User: The surface for the binder to cover is a helical face of a bacterial four helix bundle protein, and the binder is a nanobody.

The target sequence is: MNFRKLIVYQKAIELVALLLPMASEVPSGHREVRDQLRRSVLSIPLNIAEGVGKVTVGDRKKFYAIARGSAMECAACVDVLRILIGGDMGRFDGADELLDEVVRMLSTMSR

The starting nanobody is: EVQLVESGGGLVQAGGSLRLSCVASGINVGDDVLAWYRQPPGNERDWVATIFLGVKLYADSVKGRFTVSRDNAKNTLYLQMNSLEPEDTATYYCWDADNEIWGQGTLVTVSS

Predicted complex (target, then binder):
């Protein structure tokens, strides 16, 4: 499976591992934000893997662009999470750094 | 019938080690995002470690001392805790993100 060796995929997996526990800390009154974060963060590695599995370059770039959009959506969810749960800024700064790296890589791969 | 059951807690002296286990039943945890949390007496539940597809993340307070791992054949999540400190005293819970379930907890007490 070639996609597992991609740095962008590995960083997307780190995002999932970082953000899903944080999403579980969202108060029950804000369940929609939790669910959106779960969907967007999981979509990143899945669309990267699907892109790698495509035969044509055009199809690959399409899925990398979808993954990029999911990463942008995920970043917006993290901004909202920072307000809702607060706490350790280090986890949020770590998430922001990973998301910046992932978006940058996917921008290059989707051109 | 779907549950996570932690074990391996107990009393240990500072500097010692413990290995916690979390066995899943009624589900296959496969490639799920699995995590350990801990709740010190009288305090909030704190994140400790997460494992997903070979990626392992740790809270700063436990880095270098704790190791998370999984054995999918045994449907089991582990936490190896070394160089234990009194501040590590807590009830430890395992958590499965995909199924959104918590274990019942196992108490770890570290004496000075």
């Amino acid at each position: 499976m070639n996609f597992r060796k991609l740095i962008v995929y590995q960083k997307a997996i780190e995002l999932v591992a970082l953000l899903l526990p944080m999403a579980s800390e969202v108060p029950s009154g804000h369940r929609e934000v939790r669910d959106q974060l779960r969907r967007s963060v999981l979509s990143i590695p899945l669309n990267i893997a699907e892109g790698v599995g495509k035969v044509t370059v055009g199809d690959r770039k399409k899925f990398y662009a979808i993954a990029r959009g999911s990463a942008m959506e995920c970043a917006a969810c993290v901004d909202v999470l920072r307000i809702l749960i607060g706490g350790d800024m280090g986890r949020f700064d770590g998430a922001d750094e990973l998301l910046d790296e992932v978006v940058r890589m996917l921008s290059t791969m989707s051109r | 019938e779907v549950q996570l059951v932690e074990s391996g807690g107990g009393l240990v002296q500072a500097g010692g080690s413990l290995r916690l286990s979390c066995v899943a039943s009624g589900i296959n945890v496969g490639d799920d995002v699995l995590a350990w949390y801990r709740q010190p007496p009288g305090n909030e539940r704190d994140w400790v470690a997460t494992i997903f597809l070979g990626v392992k993340l740790y809270a700063d307070s436990v880095k270098g001392r704790f190791t998370v791992s999984r054995d999918n054949a045994k449907n089991t999540l582990y936490l190896q805790m070394n160089s234990l400190e009194p501040e590590d005293t807590a009830t430890y819970y395992c958590w499965d993100a995909d199924n959104e379930i918590w274990g019942q907890g196992t108490l770890v007490t570290v004496s000075s």

How should I read the comparisons?

Expert: Every structure and outcome here is a computational prediction, and no binding is measured. Each candidate is compared with the incumbent, the best design so far. Residues are numbered sequentially along each chain, without an antibody numbering scheme, and mutations are always in the nanobody.

User: What do Thr50Met, Phe52Met and Leu53Ala do together in CDR2?

Expert: The starting design has no reliable placement on the target, so the old residues have no known partners. The candidate underperforms in silico. Its placement is also uncertain, leaving no contacts to explain the result.

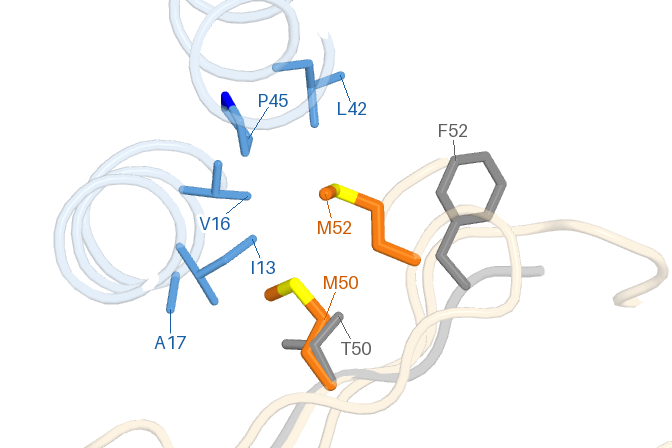
Phe52Met and Thr50Met near target Ile13, Val16 and Ala17, with the old binder overlaid on the new pose, old side chains gray, new ones orange and target residues blue. Throughout, dashed lines are the polar contacts of just the one model drawn; only those that persist from model to model count as bonds in the text.

User: What about Asp98Thr in CDR3?

Expert: Asp98 likewise has no assignable contacts. The predicted effect is strongly positive, and this becomes the incumbent. The nanobody now takes a defined position, with a backbone hydrogen bond from Thr98 to target Arg38. Since that bond uses the main chain, the side chain may help indirectly, by shaping the loop or removing an awkward charge.

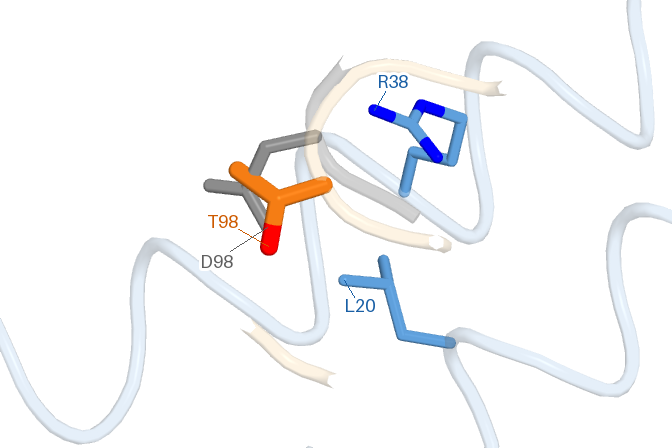
Asp98Thr with target Leu20 and Arg38.

User: And Phe52Leu?

Expert: In the incumbent, Phe52 lies against target Ile13, Val16 and Ala17. Leucine underperforms badly in silico, and the model can no longer place the nanobody with confidence. This nonpolar patch probably needs a broad, flat ring that a smaller, branched side chain cannot replace.

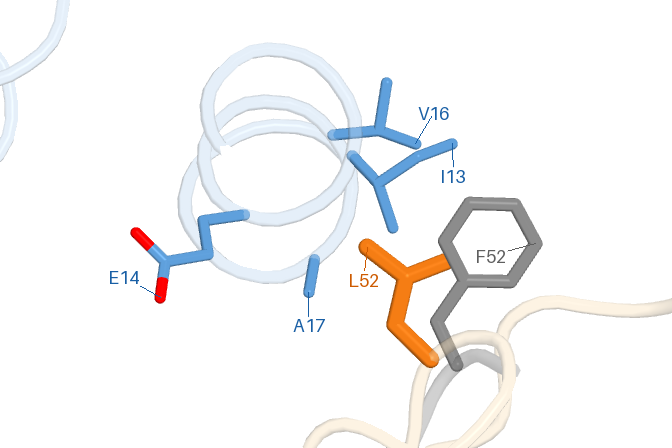
Phe52Leu overlaid on the incumbent's pose, near target Ile13, Glu14, Val16 and Ala17.

User: How do Phe52Tyr, Leu53Lys and Glu100Arg fare together?

Expert: Phe52 covers that patch, Leu53 touches target Ile13, and Glu100 in CDR3 forms salt bridges with target Arg34 and Arg38. The predicted effect is strongly negative, with no dependable pose left. Placing an arginine opposite arginines is the likeliest cause, though this candidate cannot separate the mutations.

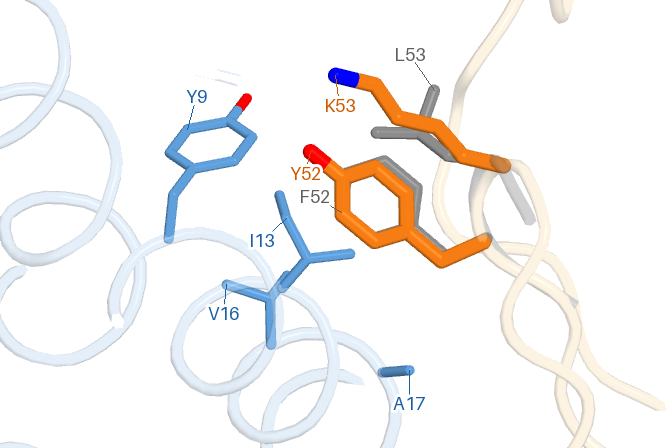
Phe52Tyr and Leu53Lys overlaid on the incumbent's pose, near target Tyr9, Ile13, Val16 and Ala17.

User: What happens with Val29Ile in CDR1?

Expert: Val29 has no lasting contact with the target. The predicted effect is neutral, so the incumbent stays. Isoleucine makes no lasting contact either, which probably explains why its extra carbon matters little.

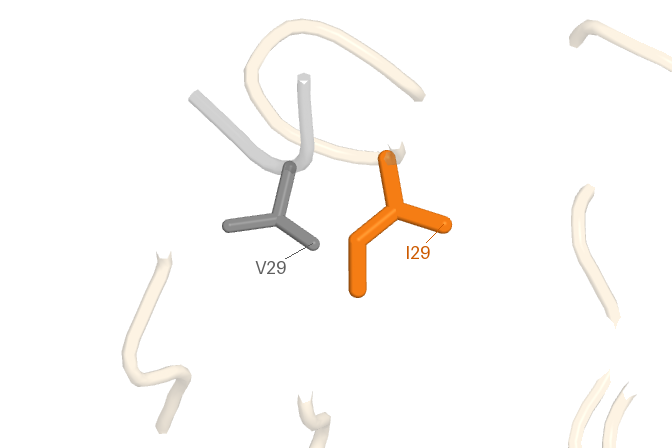
Val29Ile, with no target residue close enough to draw.

User: And Gly54Glu in CDR2?

Expert: Gly54 also lacks a consistent partner on the target. This candidate outperforms the incumbent in silico and replaces it. Glu54 finds no partner either, so contacts do not explain the gain. Replacing a flexible glycine might steady the loop, but that is conjecture.

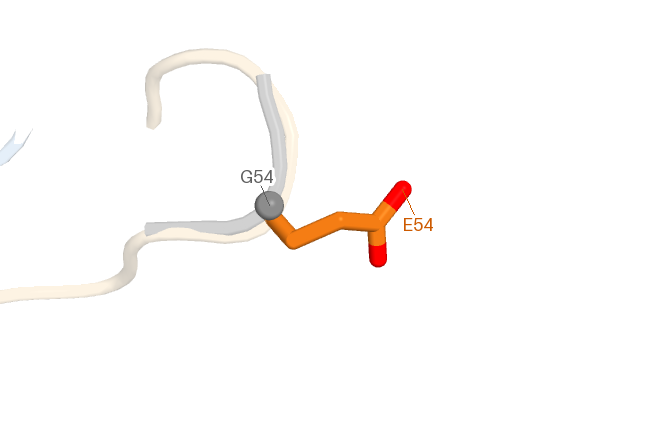
Gly54Glu, with no target residue within drawing range.

User: What does Leu53Met do?

Expert: Leu53 rests against target Ile13. In silico the two designs are about level, and leucine stays. Methionine touches the same residue, suggesting that either nonpolar side chain can do this job.

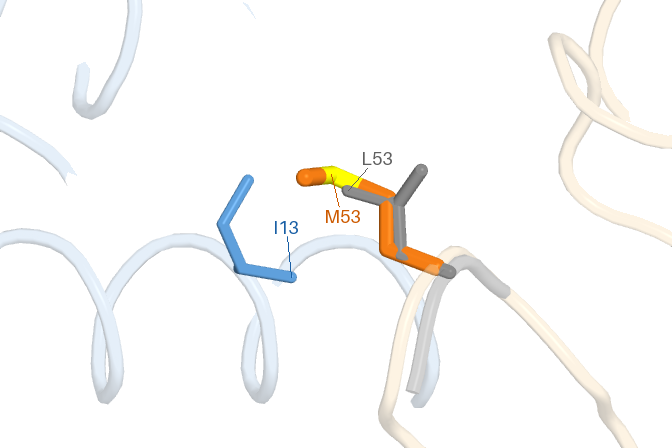
Leu53Met beside target Ile13.

User: How about Val33Ile, Leu53Ile and Ala97Gly together?

Expert: Val33 in CDR1 and Ala97 in CDR3 both sit against target Leu20 and Pro21, with Ala97 also making a backbone hydrogen bond to Arg38. Leu53 touches Ile13. The predicted effect is negative.

Ile33 adds contacts with target Val16 and Ala17, Ile53 keeps Ile13, and the nanobody's Trp95 gains Leu20. However, Gly97 retains only its hydrogen bond, and elsewhere in the nanobody Ala35 loses Pro21 and Thr98 loses its bond to Arg38. A close fit seems to be disturbed, although no single mutation can be blamed.

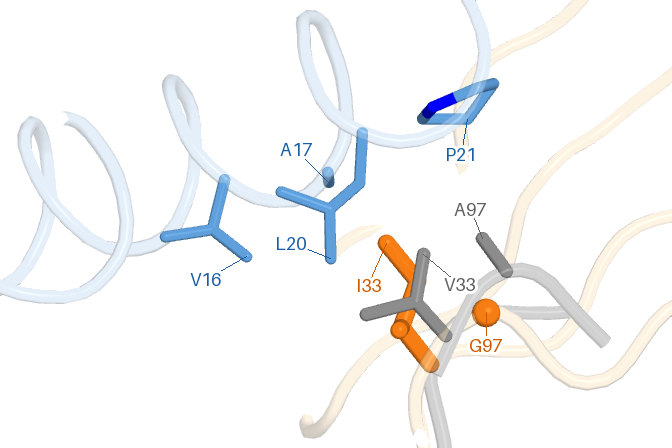
Val33Ile and Ala97Gly with target Val16, Ala17, Leu20 and Pro21.

User: What about Trp95Arg in CDR3?

Expert: Trp95 leans on target Pro21 and Ser24. The predicted effect is positive, and the mutation is carried forward. Arg95 hydrogen-bonds to Ser24, while the nanobody's framework Tyr37 gives up its own bond to that serine. A flexible hydrogen-bond donor may suit this polar spot better than a bulky ring.

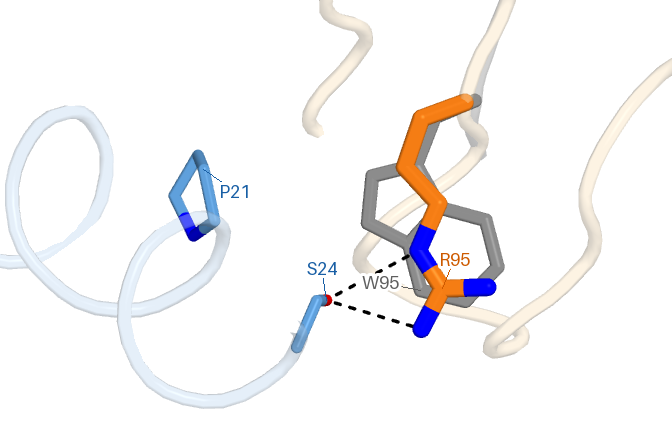
Trp95Arg with target Pro21 and Ser24.

User: And Leu53Ala on its own?

Expert: Leu53 still meets target Ile13. The predicted effect is negligible, so the incumbent holds. Alanine only grazes Ile13, which suggests that this contact contributes little.

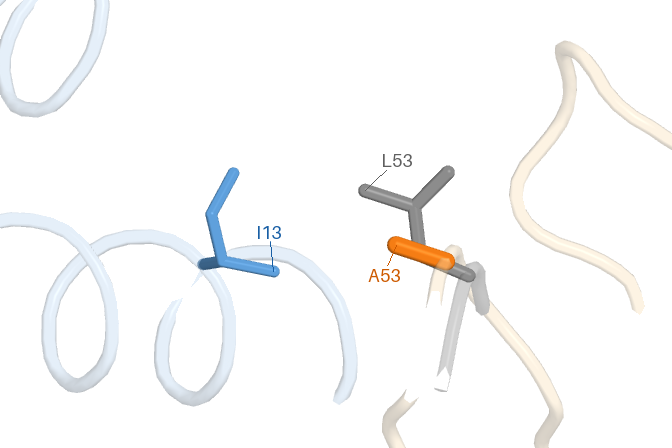
Leu53Ala beside target Ile13.

User: How does Glu100Asp compare?

Expert: In this incumbent, Glu100 forms a salt bridge with target Arg34 and lies along Arg38. Aspartate underperforms by a wide margin in silico. It keeps the salt bridge but loses the Arg38 contact, while the nanobody's Arg95 settles against Ser24. The charge is unchanged, so glutamate's extra reach probably matters.

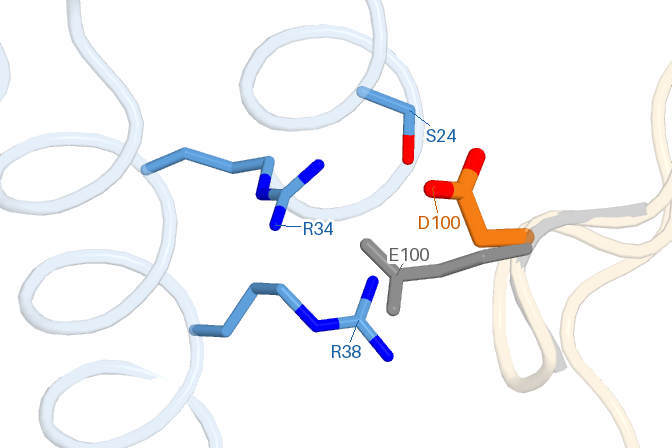
Glu100Asp with target Ser24, Arg34 and Arg38.

User: What does Leu57Phe do in CDR2?

Expert: Leu57 sits against target Ala17 and Leu18. Here the predicted effect is negative. Phenylalanine keeps those partners and also reaches target Glu14, so the cause is not an evident loss of contact. The rigid ring may fit less comfortably, or sit poorly beside a charged group.

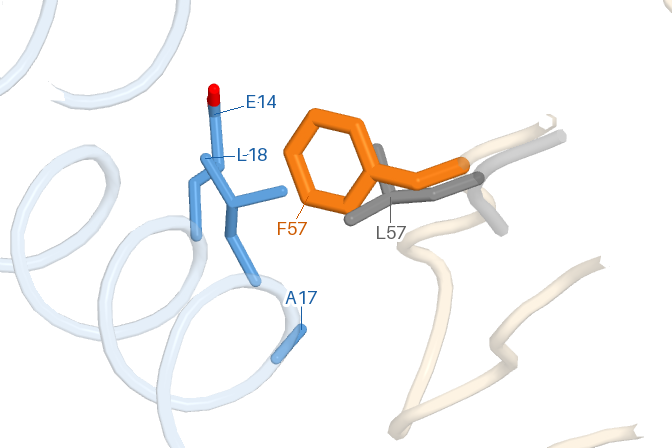
Leu57Phe with target Glu14, Ala17 and Leu18.

User: And Val29Ile, Phe52Tyr and Leu53Lys together?

Expert: Val29 has no regular partner, Phe52 covers target Ile13, Val16 and Ala17, and Leu53 touches Ile13. The combination outperforms the incumbent in silico and takes its place, with all three mutations kept.

The partners are unchanged, so contacts neither explain the gain nor single out a mutation. Tyrosine preserves the ring, and lysine's carbon chain can lie against Ile13. Their success here points to Glu100Arg as the problem in the earlier combination, although the background differs.

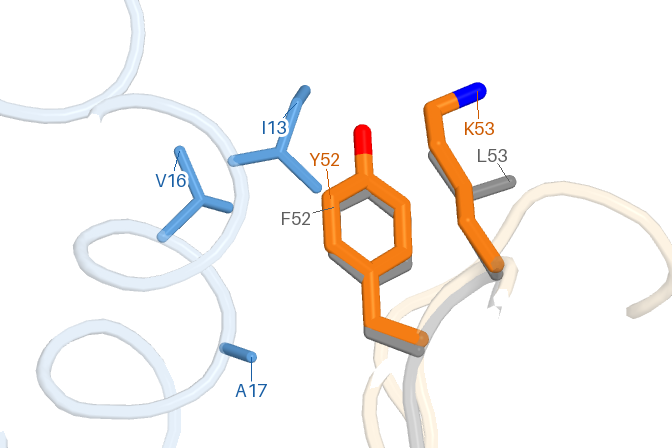
Phe52Tyr and Leu53Lys with target Ile13, Val16 and Ala17.

User: What happens with Glu100Lys?

Expert: Glu100 now pairs with both target Arg34 and Arg38, and also rests against the latter. The predicted effect is sharply negative. No trustworthy pose remains, probably because lysine turns attraction to the arginines into repulsion.

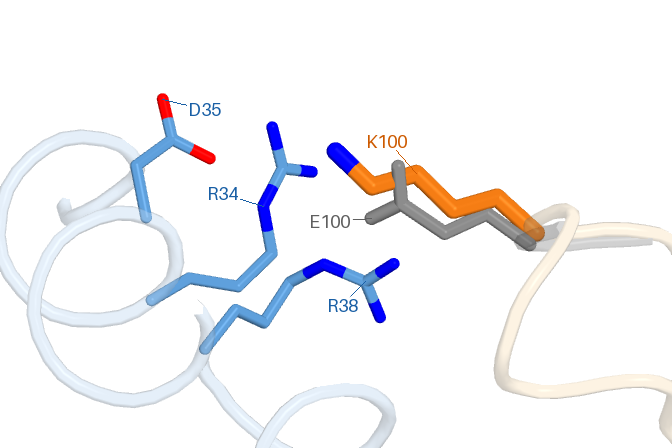
Glu100Lys overlaid on the incumbent's pose, near target Arg34, Asp35 and Arg38.

User: What about Tyr52Glu?

Expert: Tyr52 spans target Ile13, Val16 and Ala17. In silico, the candidate underperforms severely, and its position on the target becomes uncertain. Like leucine, glutamate lacks the ring, and it would also bring a charge onto a nonpolar surface, a likely added cost.

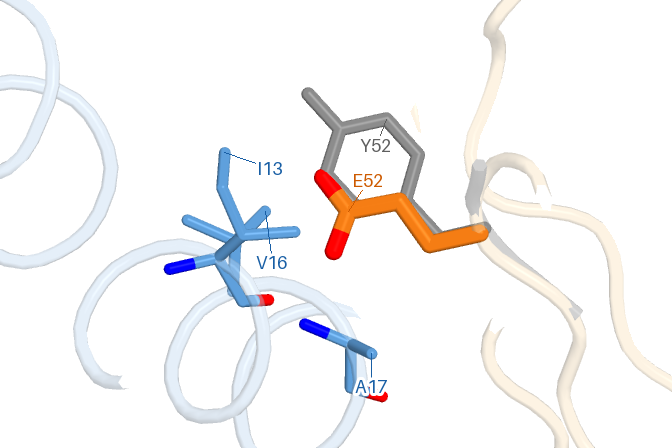
Tyr52Glu overlaid on the incumbent's pose, near target Ile13, Val16 and Ala17.

User: And Thr98Glu?

Expert: Thr98 hydrogen-bonds through its backbone to target Arg38. Glutamate underperforms in silico. It keeps that bond and adds a contact with target Leu20. Both aspartate and glutamate trail threonine here, so an acid may be unwelcome near that leucine, despite the neighboring arginine.

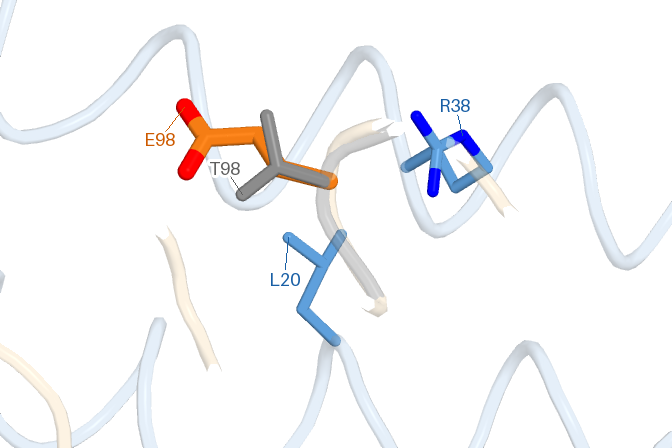
Thr98Glu with target Leu20 and Arg38.

User: How do Tyr52Lys, Val55Asn and Leu57Arg fare together?

Expert: Tyr52 covers target Ile13, Val16 and Ala17, Val55 meets Glu14 and Ala17, and Leu57 meets Ala17 and Leu18. The predicted effect is large and negative, and the model finds no convincing placement. Making this much of CDR2 polar probably spoils its match to the helix, though losing the ring alone might be enough.

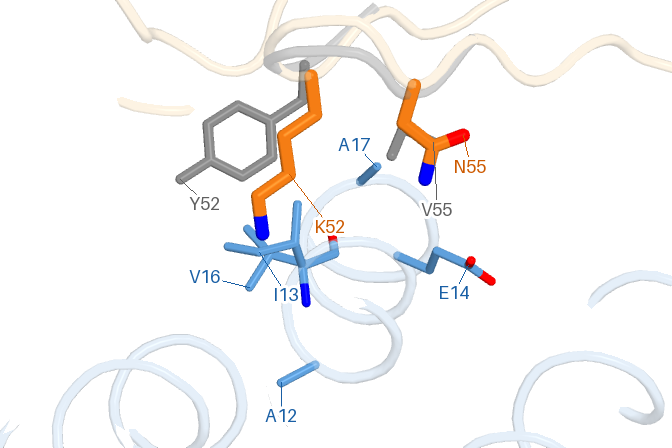
Tyr52Lys and Val55Asn overlaid on the incumbent's pose, near target Ala12, Ile13, Glu14, Val16 and Ala17.

User: What does Thr50Met do alone?

Expert: Thr50 nestles against target Ala17 and Pro21. Methionine underperforms heavily in silico, leaving the pose unresolved. Those small target residues let the nanobody approach closely, so there is probably no room for a long side chain.

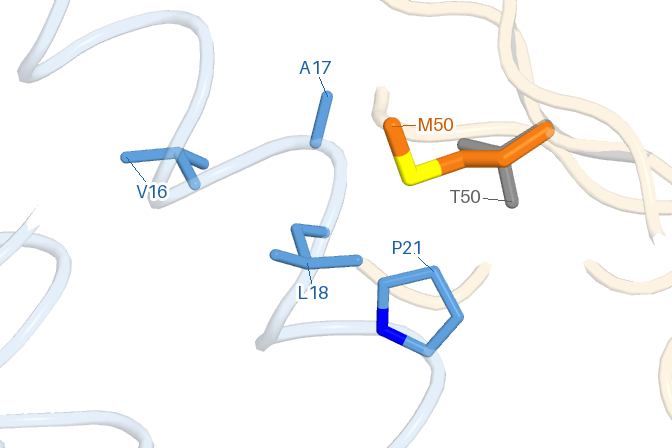
Thr50Met overlaid on the incumbent's pose, near target Val16, Ala17, Leu18 and Pro21.

User: And Ala35Gly in CDR1?

Expert: Ala35 touches target Pro21. The predicted effect is negative, and alanine stays. Glycine makes no lasting contact, so the lost methyl group probably fills a small space against the proline ring.

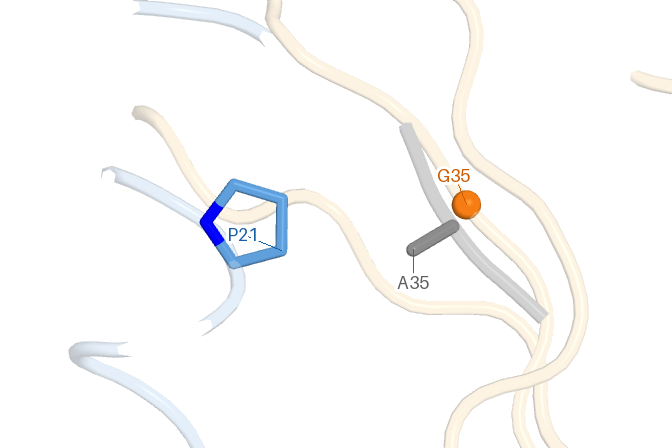
Ala35Gly beside target Pro21.

User: Which design comes out best overall?

Expert: It carries Val29Ile, Phe52Tyr, Leu53Lys, Gly54Glu, Trp95Arg and Asp98Thr. It far outperforms the start in silico, and its interface is predicted with confidence.

Its sequence is: EVQLVESGGGLVQAGGSLRLSCVASGINIGDDVLAWYRQPPGNERDWVATIYKEVKLYADSVKGRFTVSRDNAKNTLYLQMNSLEPEDTATYYCRDATNEIWGQGTLVTVSS

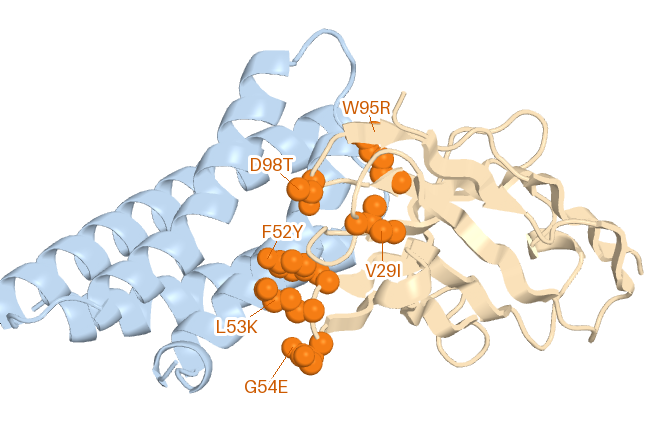
The whole final complex, with the target pale blue, the nanobody pale orange and side chains that differ from the start as orange spheres.

User: What does this target want from a binder?

Expert: The predictions favor a close, mostly nonpolar fit along the target helix from Ile13 to Pro21. Nanobody position 52 needs an aromatic ring over Ile13, Val16 and Ala17, with Val55 and Leu57 alongside. Compact side chains surround target Pro21: Val33, Ala35, Thr50 and Ala97. Position 53 is forgiving.

Beyond that patch, they favor polar partners. Nanobody Arg95 hydrogen-bonds to target Ser24, and the backbone at 97 and 98 bonds to Arg38, with threonine preferred at 98. Position 100 needs glutamate's charge and length to engage Arg34 and Arg38. In the framework, Tyr37 bonds to target Glu25 and the Pro21 backbone, and Trp47 rests on Arg91, though neither is varied. Glu54 is favored for reasons the contacts do not reveal.

The predictions argue against losing the ring at 52, adding bulk at 50 or 57, trimming 35 to glycine, putting an acid at 98, and shortening the side chain or reversing the charge at 100.